The target is the MMS19 nucleotide excision repair protein from Actinomycetes.

Target sequence: MDRHKWTDLGEGGIALSERIMEFISARDPDRVRELFFLIEEAVVPVNGPMRVGAEAVSACLVQGLLSATPSSRREILYLLFQLAGGVVDTPDSNLVHGVRRELELGFPIYGQIAEVGTSDERLQCIDLLSLCARFNKPCLDRATSLMRRIAEVGDREASTVSVELEDLRRDGYIP

Starting minibinder: MTLEEMEIFFKFKKAWRKFKRRVRRGGGEPTRDDMRDYFREFMRDYEDRSDDESDELFDRFFGRR

The two are predicted to dock like this:
Amino acid sequence: MDRHKWTDLGEGGIALSERIMEFISARDPDRVRELFFLIEEAVVPVNGPMRVGAEAVSACLVQGLLSATPSSRREILYLLFQLAGGVVDTPDSNLVHGVRRELELGFPIYGQIAEVGTSDERLQCIDLLSLCARFNKPCLDRATSLMRRIAEVGDREASTVSVELEDLRRDGYIP
Amino acid sequence: MTLEEMEIFFKFKKAWRKFKRRVRRGGGEPTRDDMRDYFREFMRDYEDRSDDESDELFDRFFGRR
């Protein structure tokens, strides 16, 4: 979790790194929700551009999936989904490239959660994968392959994958 | 914020991101007023909440202008 120097982000970067570490390991659902909003606002606010620090946060969150609690895992996936949305919605820059790269490193972990996670965690993985599919051709191929495998798990997964594949088709990513 | 309100927030932000993409594909740029209007519609259709209740939640979730 320290591939990025948090001190390069100033005093706010140290606080952010501490919030992320607490968020990943939190077992109290109320504290998880509080930390979620603080982290989201810091790097990927809903009505603003993706902000400096988003790459470091992405790296920490992807790695954090490996040590997440039952209370934090879905919310980590949801933050990664928001960061993937920032990549898709923001003009190319070094920040966008960095965040995309970190999210791509998570593909083996997203696949693992799809296999052994809860249904809610699998559904959140489908949403994340649907956005990652839009990054480039290799991501499209890998994400759609994973989504098709997830669809075999159950009816809710199949329905959700069907919706996301239709969105990708409508947006011109797949025939 | 309650667990129920958190789930509303998550569902709405997912829907809103898809809506923004459609507006941008058509050449527009969605505004905060568009977001408030869309949130009202979302809350009526999926959560059975009044516009007044929806406006209160919107301001709490996304801040006032």
């Amino acid at each position: 979790m320290d591939r990025h120097k948090w001190t390069d982000l100033g005093e706010g970067g140290i606080a952010l790194s501490e919030r992320i570490m607490e968020f990943i390991s939190a077992r109290d659902p109320d504290r998880v929700r509080e930390l979620f909003f603080l982290i989201e606002e810091a790097v990927v606010p809903v009505n603003g551009p993706m902000r400096v620090g988003a790459e470091a946060v992405s790296a920490c969150l992807v790695q954090g999936l490996l040590s997440a609690t039952p209370s934090s895992r879905r919310e980590i996936l949801y933050l990664l989904f928001q960061l993937a949305g920032g990549v898709v919605d923001t003009p190319d820059s070094n920040l966008v490239h960095g965040v995309r790269r970190e999210l791509e490193l998570g593909f083996p972990i997203y696949g693992q959660i799809a296999e052994v996670g809860t249904s809610d965690e699998r559904l959140q993985c489908i949403d994340l994968l649907s956005l990652c599919a839009r990054f480039n051709k290799p991501c499209l191929d890998r994400a759609t392959s994973l989504m098709r495998r997830i669809a075999e798990v159950g009816d809710r997964e199949a329905s959700t994958v069907s919706v996301e594949l239709e969105d990708l088709r409508r947006d011109g990513y797949i025939p | 914020m309650t667990l129920e309100e958190m789930e509303i927030f998550f569902k709405f932000k997912k829907a809103w991101r898809k809506f923004k993409r459609r507006v941008r594909r058509g050449g527009g740029e969605p505004t905060r007023d568009d977001m408030r209007d869309y949130f009202r519609e979302f809350m009526r259709d999926y959560e059975d909440r009044s516009d007044d209740e929806s406006d209160e939640l919107f301001d709490r979730f996304f801040g006032r202008r």

Nothing here is measured in the laboratory: all structures and effects on binding are a model's predictions.

What happens when the binder's first helix takes the swap R25->K?

Result: Predicted binding is about the same, so the starting design remains the baseline. Lysine keeps the positive charge and the salt bridge to the target's D171, which probably explains the tie.

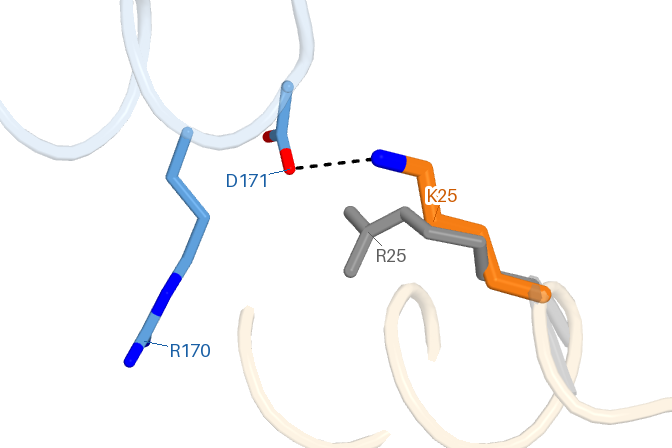
R25->K beside target residues R170 and D171, with the old side chain in gray, the new one in orange and the target's residues in blue. Here and below, any dashes link polar atoms that lie close in one sampled model; only those that persist from model to model count as bonds in the text.

How does R32->I, in the second helix, fare?

Result: The predicted effect is neutral, and the swap is dropped. Arginine and isoleucine both only graze the target's N47, so there seems to be little at stake here.

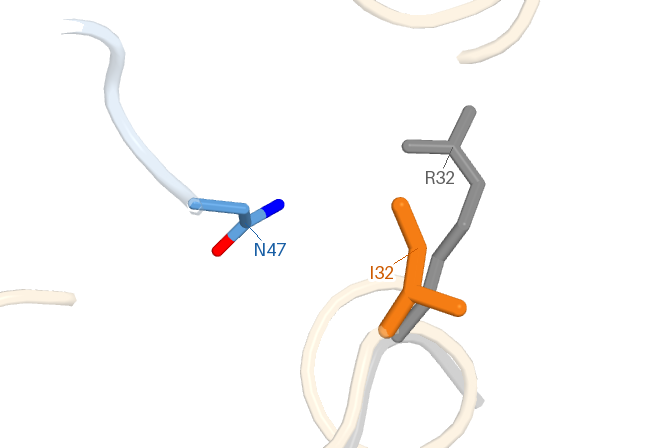
R32->I near the target's N47.

What about K13->H, in the first helix?

Result: This swap is expected to help, and it enters the baseline. Lysine forms a salt bridge with the target's E40 and rests against V46. Histidine gives up the bridge but keeps V46, adds contact with Y78 and Q82, and hydrogen-bonds to Y78. The binder's F9 and K14 also gain contacts, although its F10 and R17 lose hydrogen bonds. A more compact side chain may suit this partly nonpolar patch.

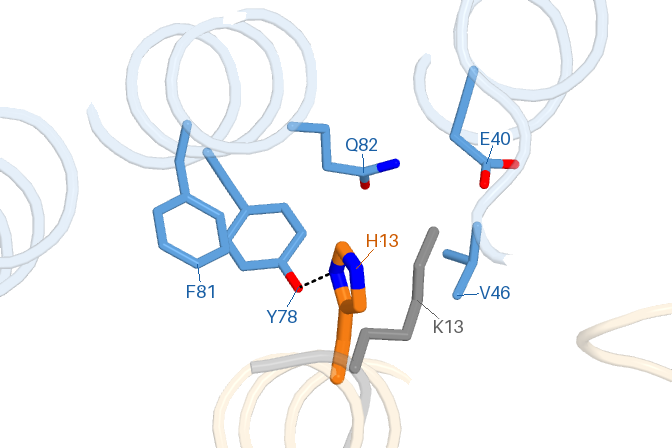
K13->H among the target's E40, V46, Y78 and Q82.

What does F10->K do on the same helix?

Result: The candidate underperforms in silico and is set aside. Phenylalanine lies against the target's F36, R74, E75 and Y78. Lysine keeps Y78 and pairs with E75, but leaves F36 and brings a positive charge close to R74. In this baseline, the salt bridge apparently fails to repay those costs.

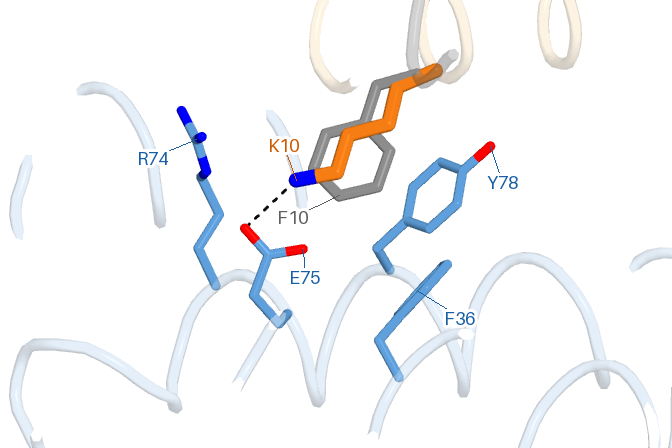
F10->K with the target's F36, R74, E75 and Y78.

And one position earlier, what follows from F9->L?

Result: It brings a predicted loss, so the baseline stands. The phenyl ring spans the target's F36, F37 and V46, while the smaller leucine reaches only F37. Thinner hydrophobic contact is the likely cost in this setting, despite new hydrogen bonds elsewhere.

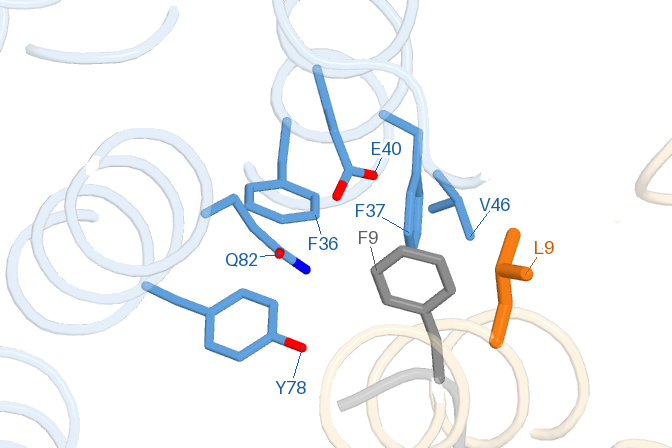
F9->L facing the target's F36, F37 and V46.

How does R65->N, at the binder's C-terminus, compare?

Result: The predicted effect is negative, and R65 stays. Arginine only brushes the target's E41, and asparagine has no stable partner. A distant salt bridge from the binder's R21 to the target's D167 also disappears, but the local contacts do not explain the outcome.

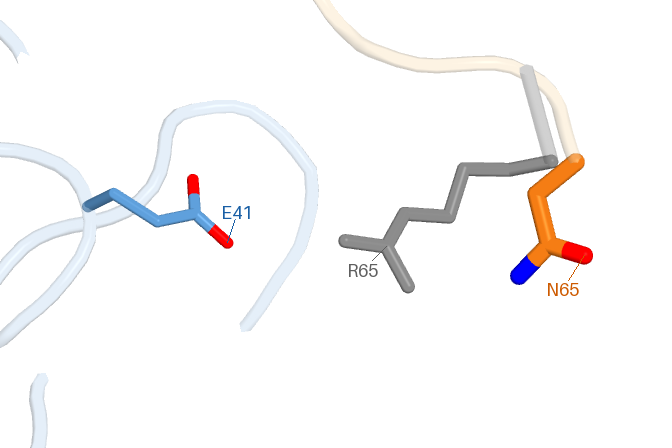
R65->N near the target's E41.

What comes of M35->F, in the second helix?

Result: There is a predicted gain, and the swap is carried forward. Methionine touches the target's N47, whereas phenylalanine covers both V46 and N47. The binder's W16 and R65 pick up contacts with the same target loop, suggesting that the broad ring helps seat the binder against it.

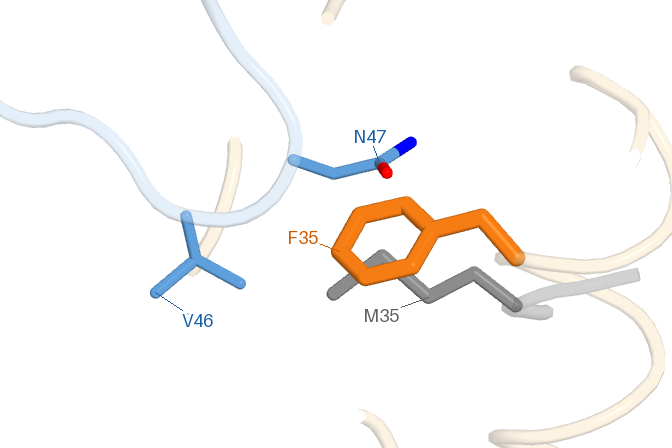
M35->F against the target's V46 and N47.

Suppose F9->L, F10->K and H13->V in the first helix come together with F61->K in the third?

Result: The combination outperforms the baseline in silico and replaces it. L9 keeps only the target's F37. K10 trades contact with the target's F36 for a salt bridge to E75 and a backbone hydrogen bond to Y78, while sitting near the like charge of R74. V13 retains the target's V46 and Y78, without histidine's hydrogen bond. Where F61 has no lasting contact, K61 lies along the target's F37 and pairs with E40.

The swaps at 9 and 10 each hurt alone in an earlier baseline, so context matters. The new link to E40 may compensate, but no candidate isolates it.

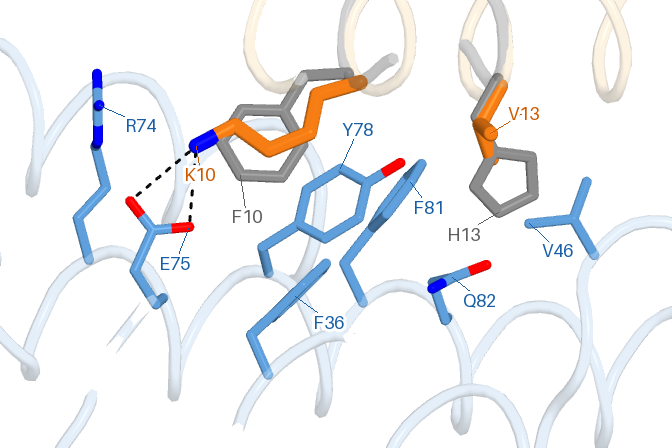
F10->K and H13->V with the target's F36, V46, R74, E75 and Y78.

What is the effect of L3->I with M6->Q, early in the first helix?

Result: The pair is expected to hurt badly and is discarded. I3 sits closer against the target's R33 than leucine does. Methionine at 6, however, spans the target's R33, F36, F37 and E75, while glutamine keeps R33, hydrogen-bonds to E75 and leaves both rings. Putting a polar amide on this aromatic patch is a plausible cause, though the swaps are not tested separately.

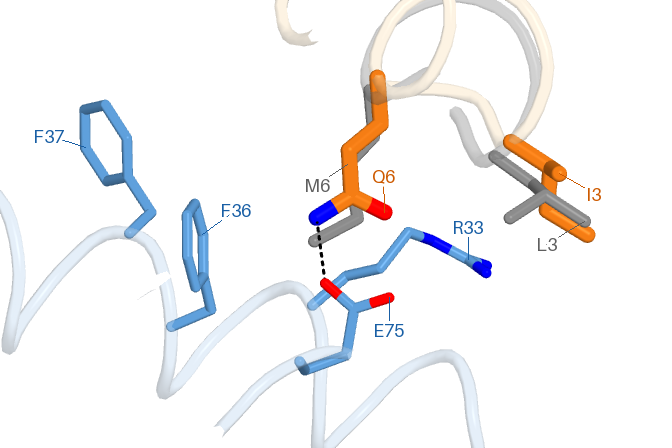
M6->Q and L3->I by the target's R33, F36, F37 and E75.

Where does R25->Y, paired with F62->Y in the third helix, lead?

Result: The predicted loss is large, and neither swap is kept. R25 lies against the target's R170, despite their like charges, and forms a salt bridge with D171. Y25 holds neither. Either ring at 62 touches the target's V46. The missing positive charge at 25 may matter, and the binder's K20 and R21 lose salt bridges too, but the added hydroxyl at 62 could contribute.

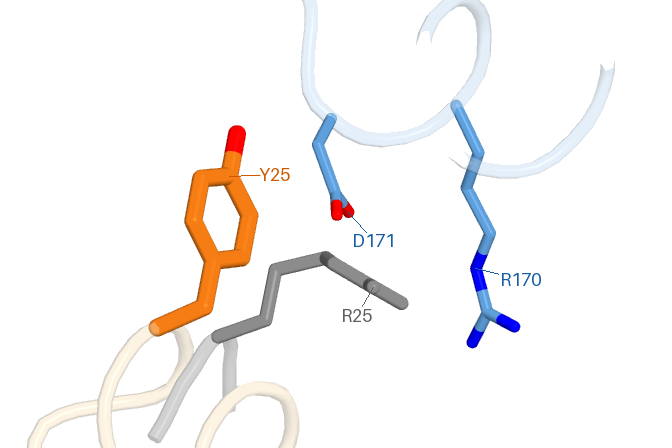
R25->Y beside the target's R170 and D171.

What if K10->P, K14->Q and R25->A in the first helix join R64->I in the tail?

Result: The predicted effect is strongly negative, leaving the baseline in place. The model cannot place this candidate reliably on the target, so its contacts are unknown. The swaps remove side chains that pair with the target's E75, D127 and D171, while the binder's R64 has no regular partner to lose. Proline also tends to disrupt helices, but no single swap can be blamed.

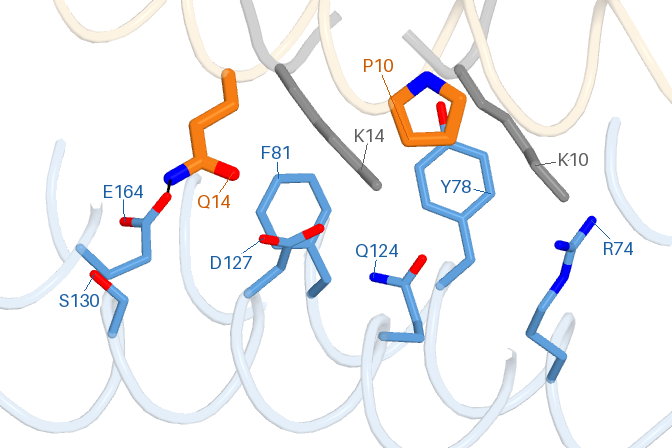
K14->Q and K10->P with the target's R74, Y78, F81 and D127.

How does the binder respond to M6->F with K61->R?

Result: The candidate is roughly level in silico and is not adopted. Phenylalanine meets the same target residues as methionine: R33, F36, F37 and E75. Arginine preserves lysine's contacts with the target's F37 and E40 and adds a salt bridge to E41. Each position keeps its chemical character, which may be why little changes.

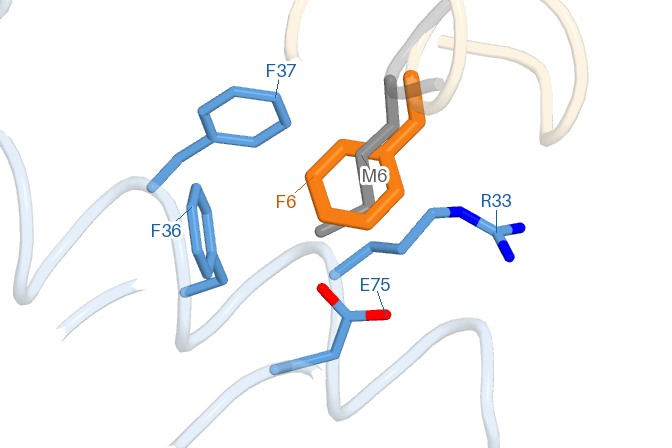
M6->F by the target's R33, F36, F37 and E75.

What do M1->F at the N-terminus and R17->Y in the first helix do together?

Result: Their predicted effect is positive, and both join the baseline. F1 repeats methionine's backbone hydrogen bond to the target's R33 and its contact with F37. At 17, tyrosine gives up arginine's salt bridge to the target's D89 and hydrogen bond to the G85 backbone, but stays against G85 and L131 and adds F81. A ring plausibly suits that nonpolar surface, although the credit cannot be divided between the swaps.

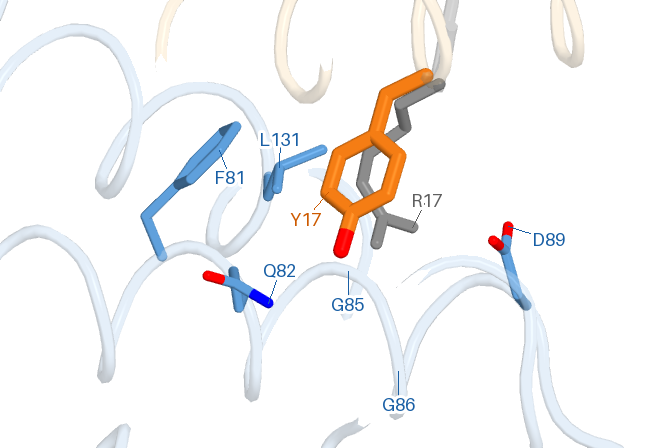
R17->Y among the target's F81, G85, D89 and L131.

What about F1->Q combined with E7->R, in the first helix?

Result: This candidate underperforms by a wide margin in silico and is dropped. Q1 keeps the contacts with the target's R33 and F37. E7 pairs with the target's R74, whereas R7 finds no steady partner. Reversing the charge near R74 may be unfavorable, or the polar Q1 may cover F37 less well.

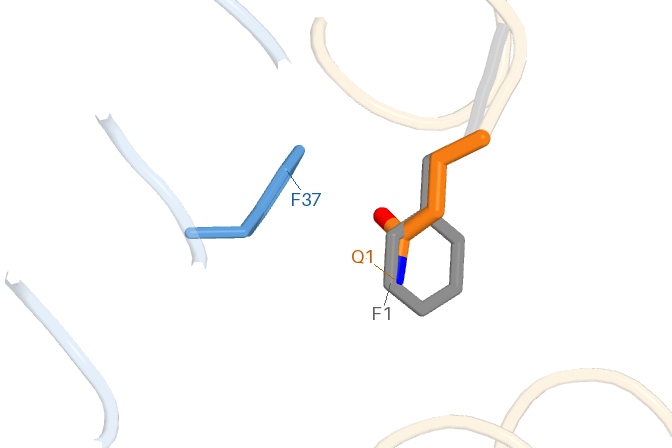
F1->Q next to the target's F37.

How do L9->D, K10->T, R25->Q and F35->L fare as a group?

Result: They are expected to hurt considerably, and none is retained. D9 hydrogen-bonds to the target's Y78, but puts a negative charge against F37 and near E40. T10 still touches the target's Y78 but loses the bridge to E75. Q25 replaces the salt bridge to the target's D171 with a hydrogen bond, and L35 keeps the target's N47 but loses V46. Charge repulsion and reduced contact could both contribute.

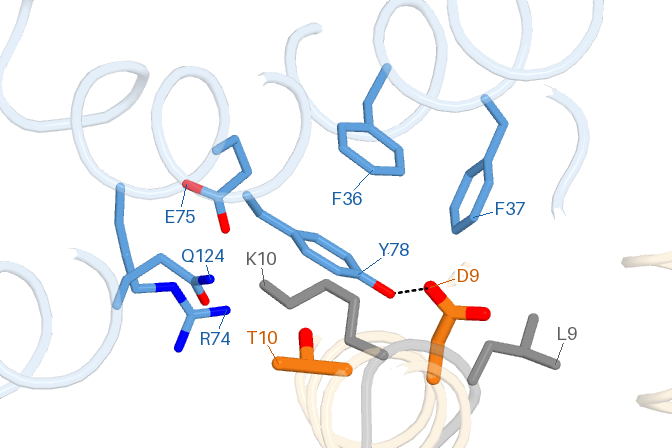
K10->T and L9->D with the target's F36, F37, R74, E75 and Y78.

What does F1->Y do on its own?

Result: No real change is predicted, so F1 stays. Both residues rest on the target's F37 and make a backbone hydrogen bond to R33. The extra hydroxyl appears to add nothing.

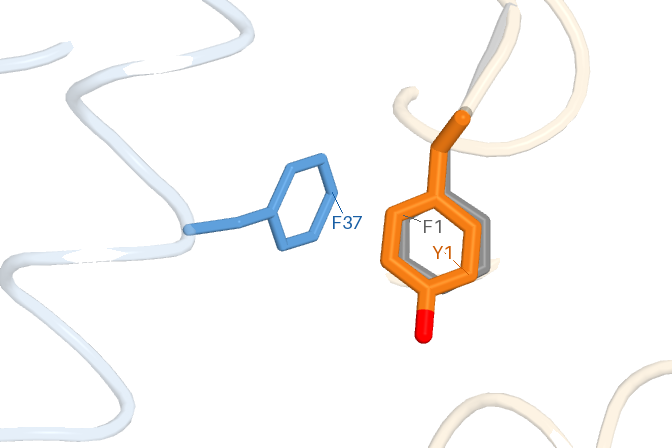
F1->Y next to the target's F37.

And K14->W, in the middle of the first helix?

Result: A predicted loss keeps lysine in the baseline. K14 runs along the target's Y78 and F81, hydrogen-bonds to Q124 and forms a salt bridge with D127. Tryptophan keeps F81, reaches L131 and hydrogen-bonds to D127, but loses Y78, Q124 and the charge pairing. The site seems to prefer a flexible chain with a positive tip.

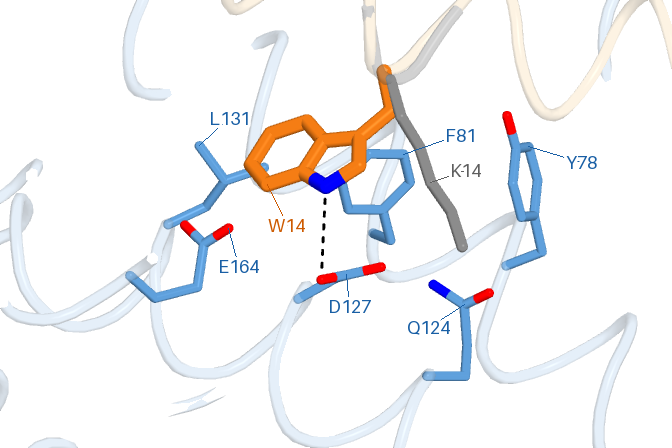
K14->W among the target's Y78, F81, Q124, D127 and L131.

What happens with E7->Y?

Result: The candidate roughly ties in silico, and E7 remains. Tyrosine makes no lasting contact, giving up both the salt bridge to the target's R74 and the repulsion from E75, which may offset each other. Losing that bridge is therefore unlikely to explain by itself the outcome of F1->Q with E7->R.

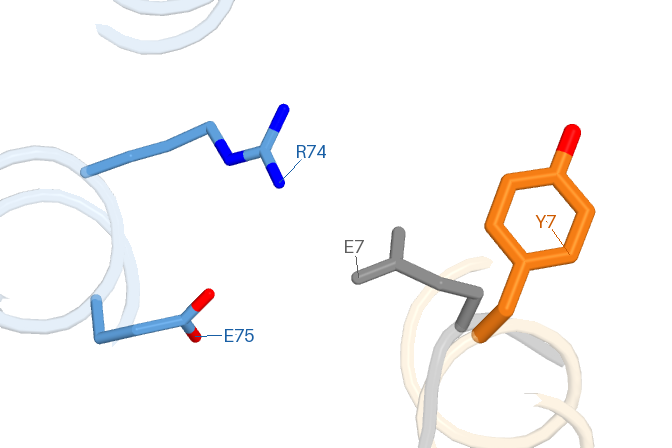
E7->Y near the target's R74 and E75.

What if K10->F restores the starting residue at that position?

Result: Predicted binding hardly moves, and K10 stays. Phenylalanine regains the target's F36 and avoids the repulsion from R74, but forfeits the salt bridge to E75. Meanwhile, the binder's M6 loses contact with the target's F36 and E75. These trades may cancel, so the earlier advantage of phenylalanine seems to depend on its neighbors.

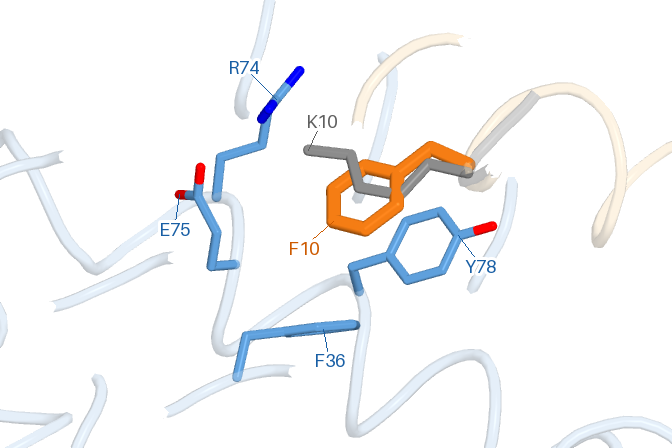
K10->F with the target's F36, R74, E75 and Y78.

The best design overall carries M1->F, F9->L, F10->K, K13->V, R17->Y, M35->F and F61->K. It far outperforms the starting design in silico, and its interface is modelled with confidence.

Final sequence: FTLEEMEILKKFVKAWYKFKRRVRRGGGEPTRDDFRDYFREFMRDYEDRSDDESDELFDRKFGRR

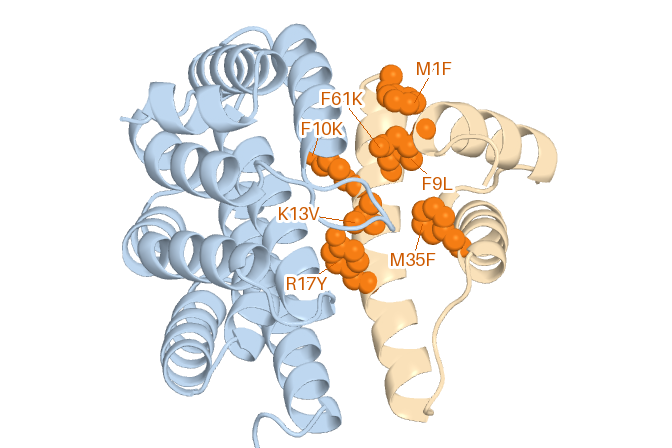
The whole final complex, with the target in pale blue, the binder in pale orange and the side chains that differ from the start as orange spheres.

So what does this target want from a binder? The predictions favor a first helix that carries most of the interface, with nonpolar side chains at binder positions 1, 6 and 9 covering the target's F36 and F37 patch. Position 10 accepts lysine or phenylalanine in the final setting. A compact histidine or valine at 13 and a phenylalanine at 35 suit the target's V46 and N47 loop, which the binder's W16 and F62 also touch. Tyrosine at 17, against the target's F81 and L131, and a positive residue at 61, near the target's E40, are favored too, though only tested alongside other swaps.

Farther along the first helix, the predictions favor positive charge: lysine at 14 for the target's D127, and arginine or lysine at 25 for its D171. The binder's K18, K20, R21 and R24, never varied here, add modelled salt bridges to the target's D89, E164 and D167.

The predictions argue against tryptophan at 14 and, for unclear reasons, asparagine at 65. On the less direct evidence of combined swaps, they also discourage polar residues at 1 and 6, arginine at 7, an acid at 9, proline within the helix and removal of the positive charge at 25.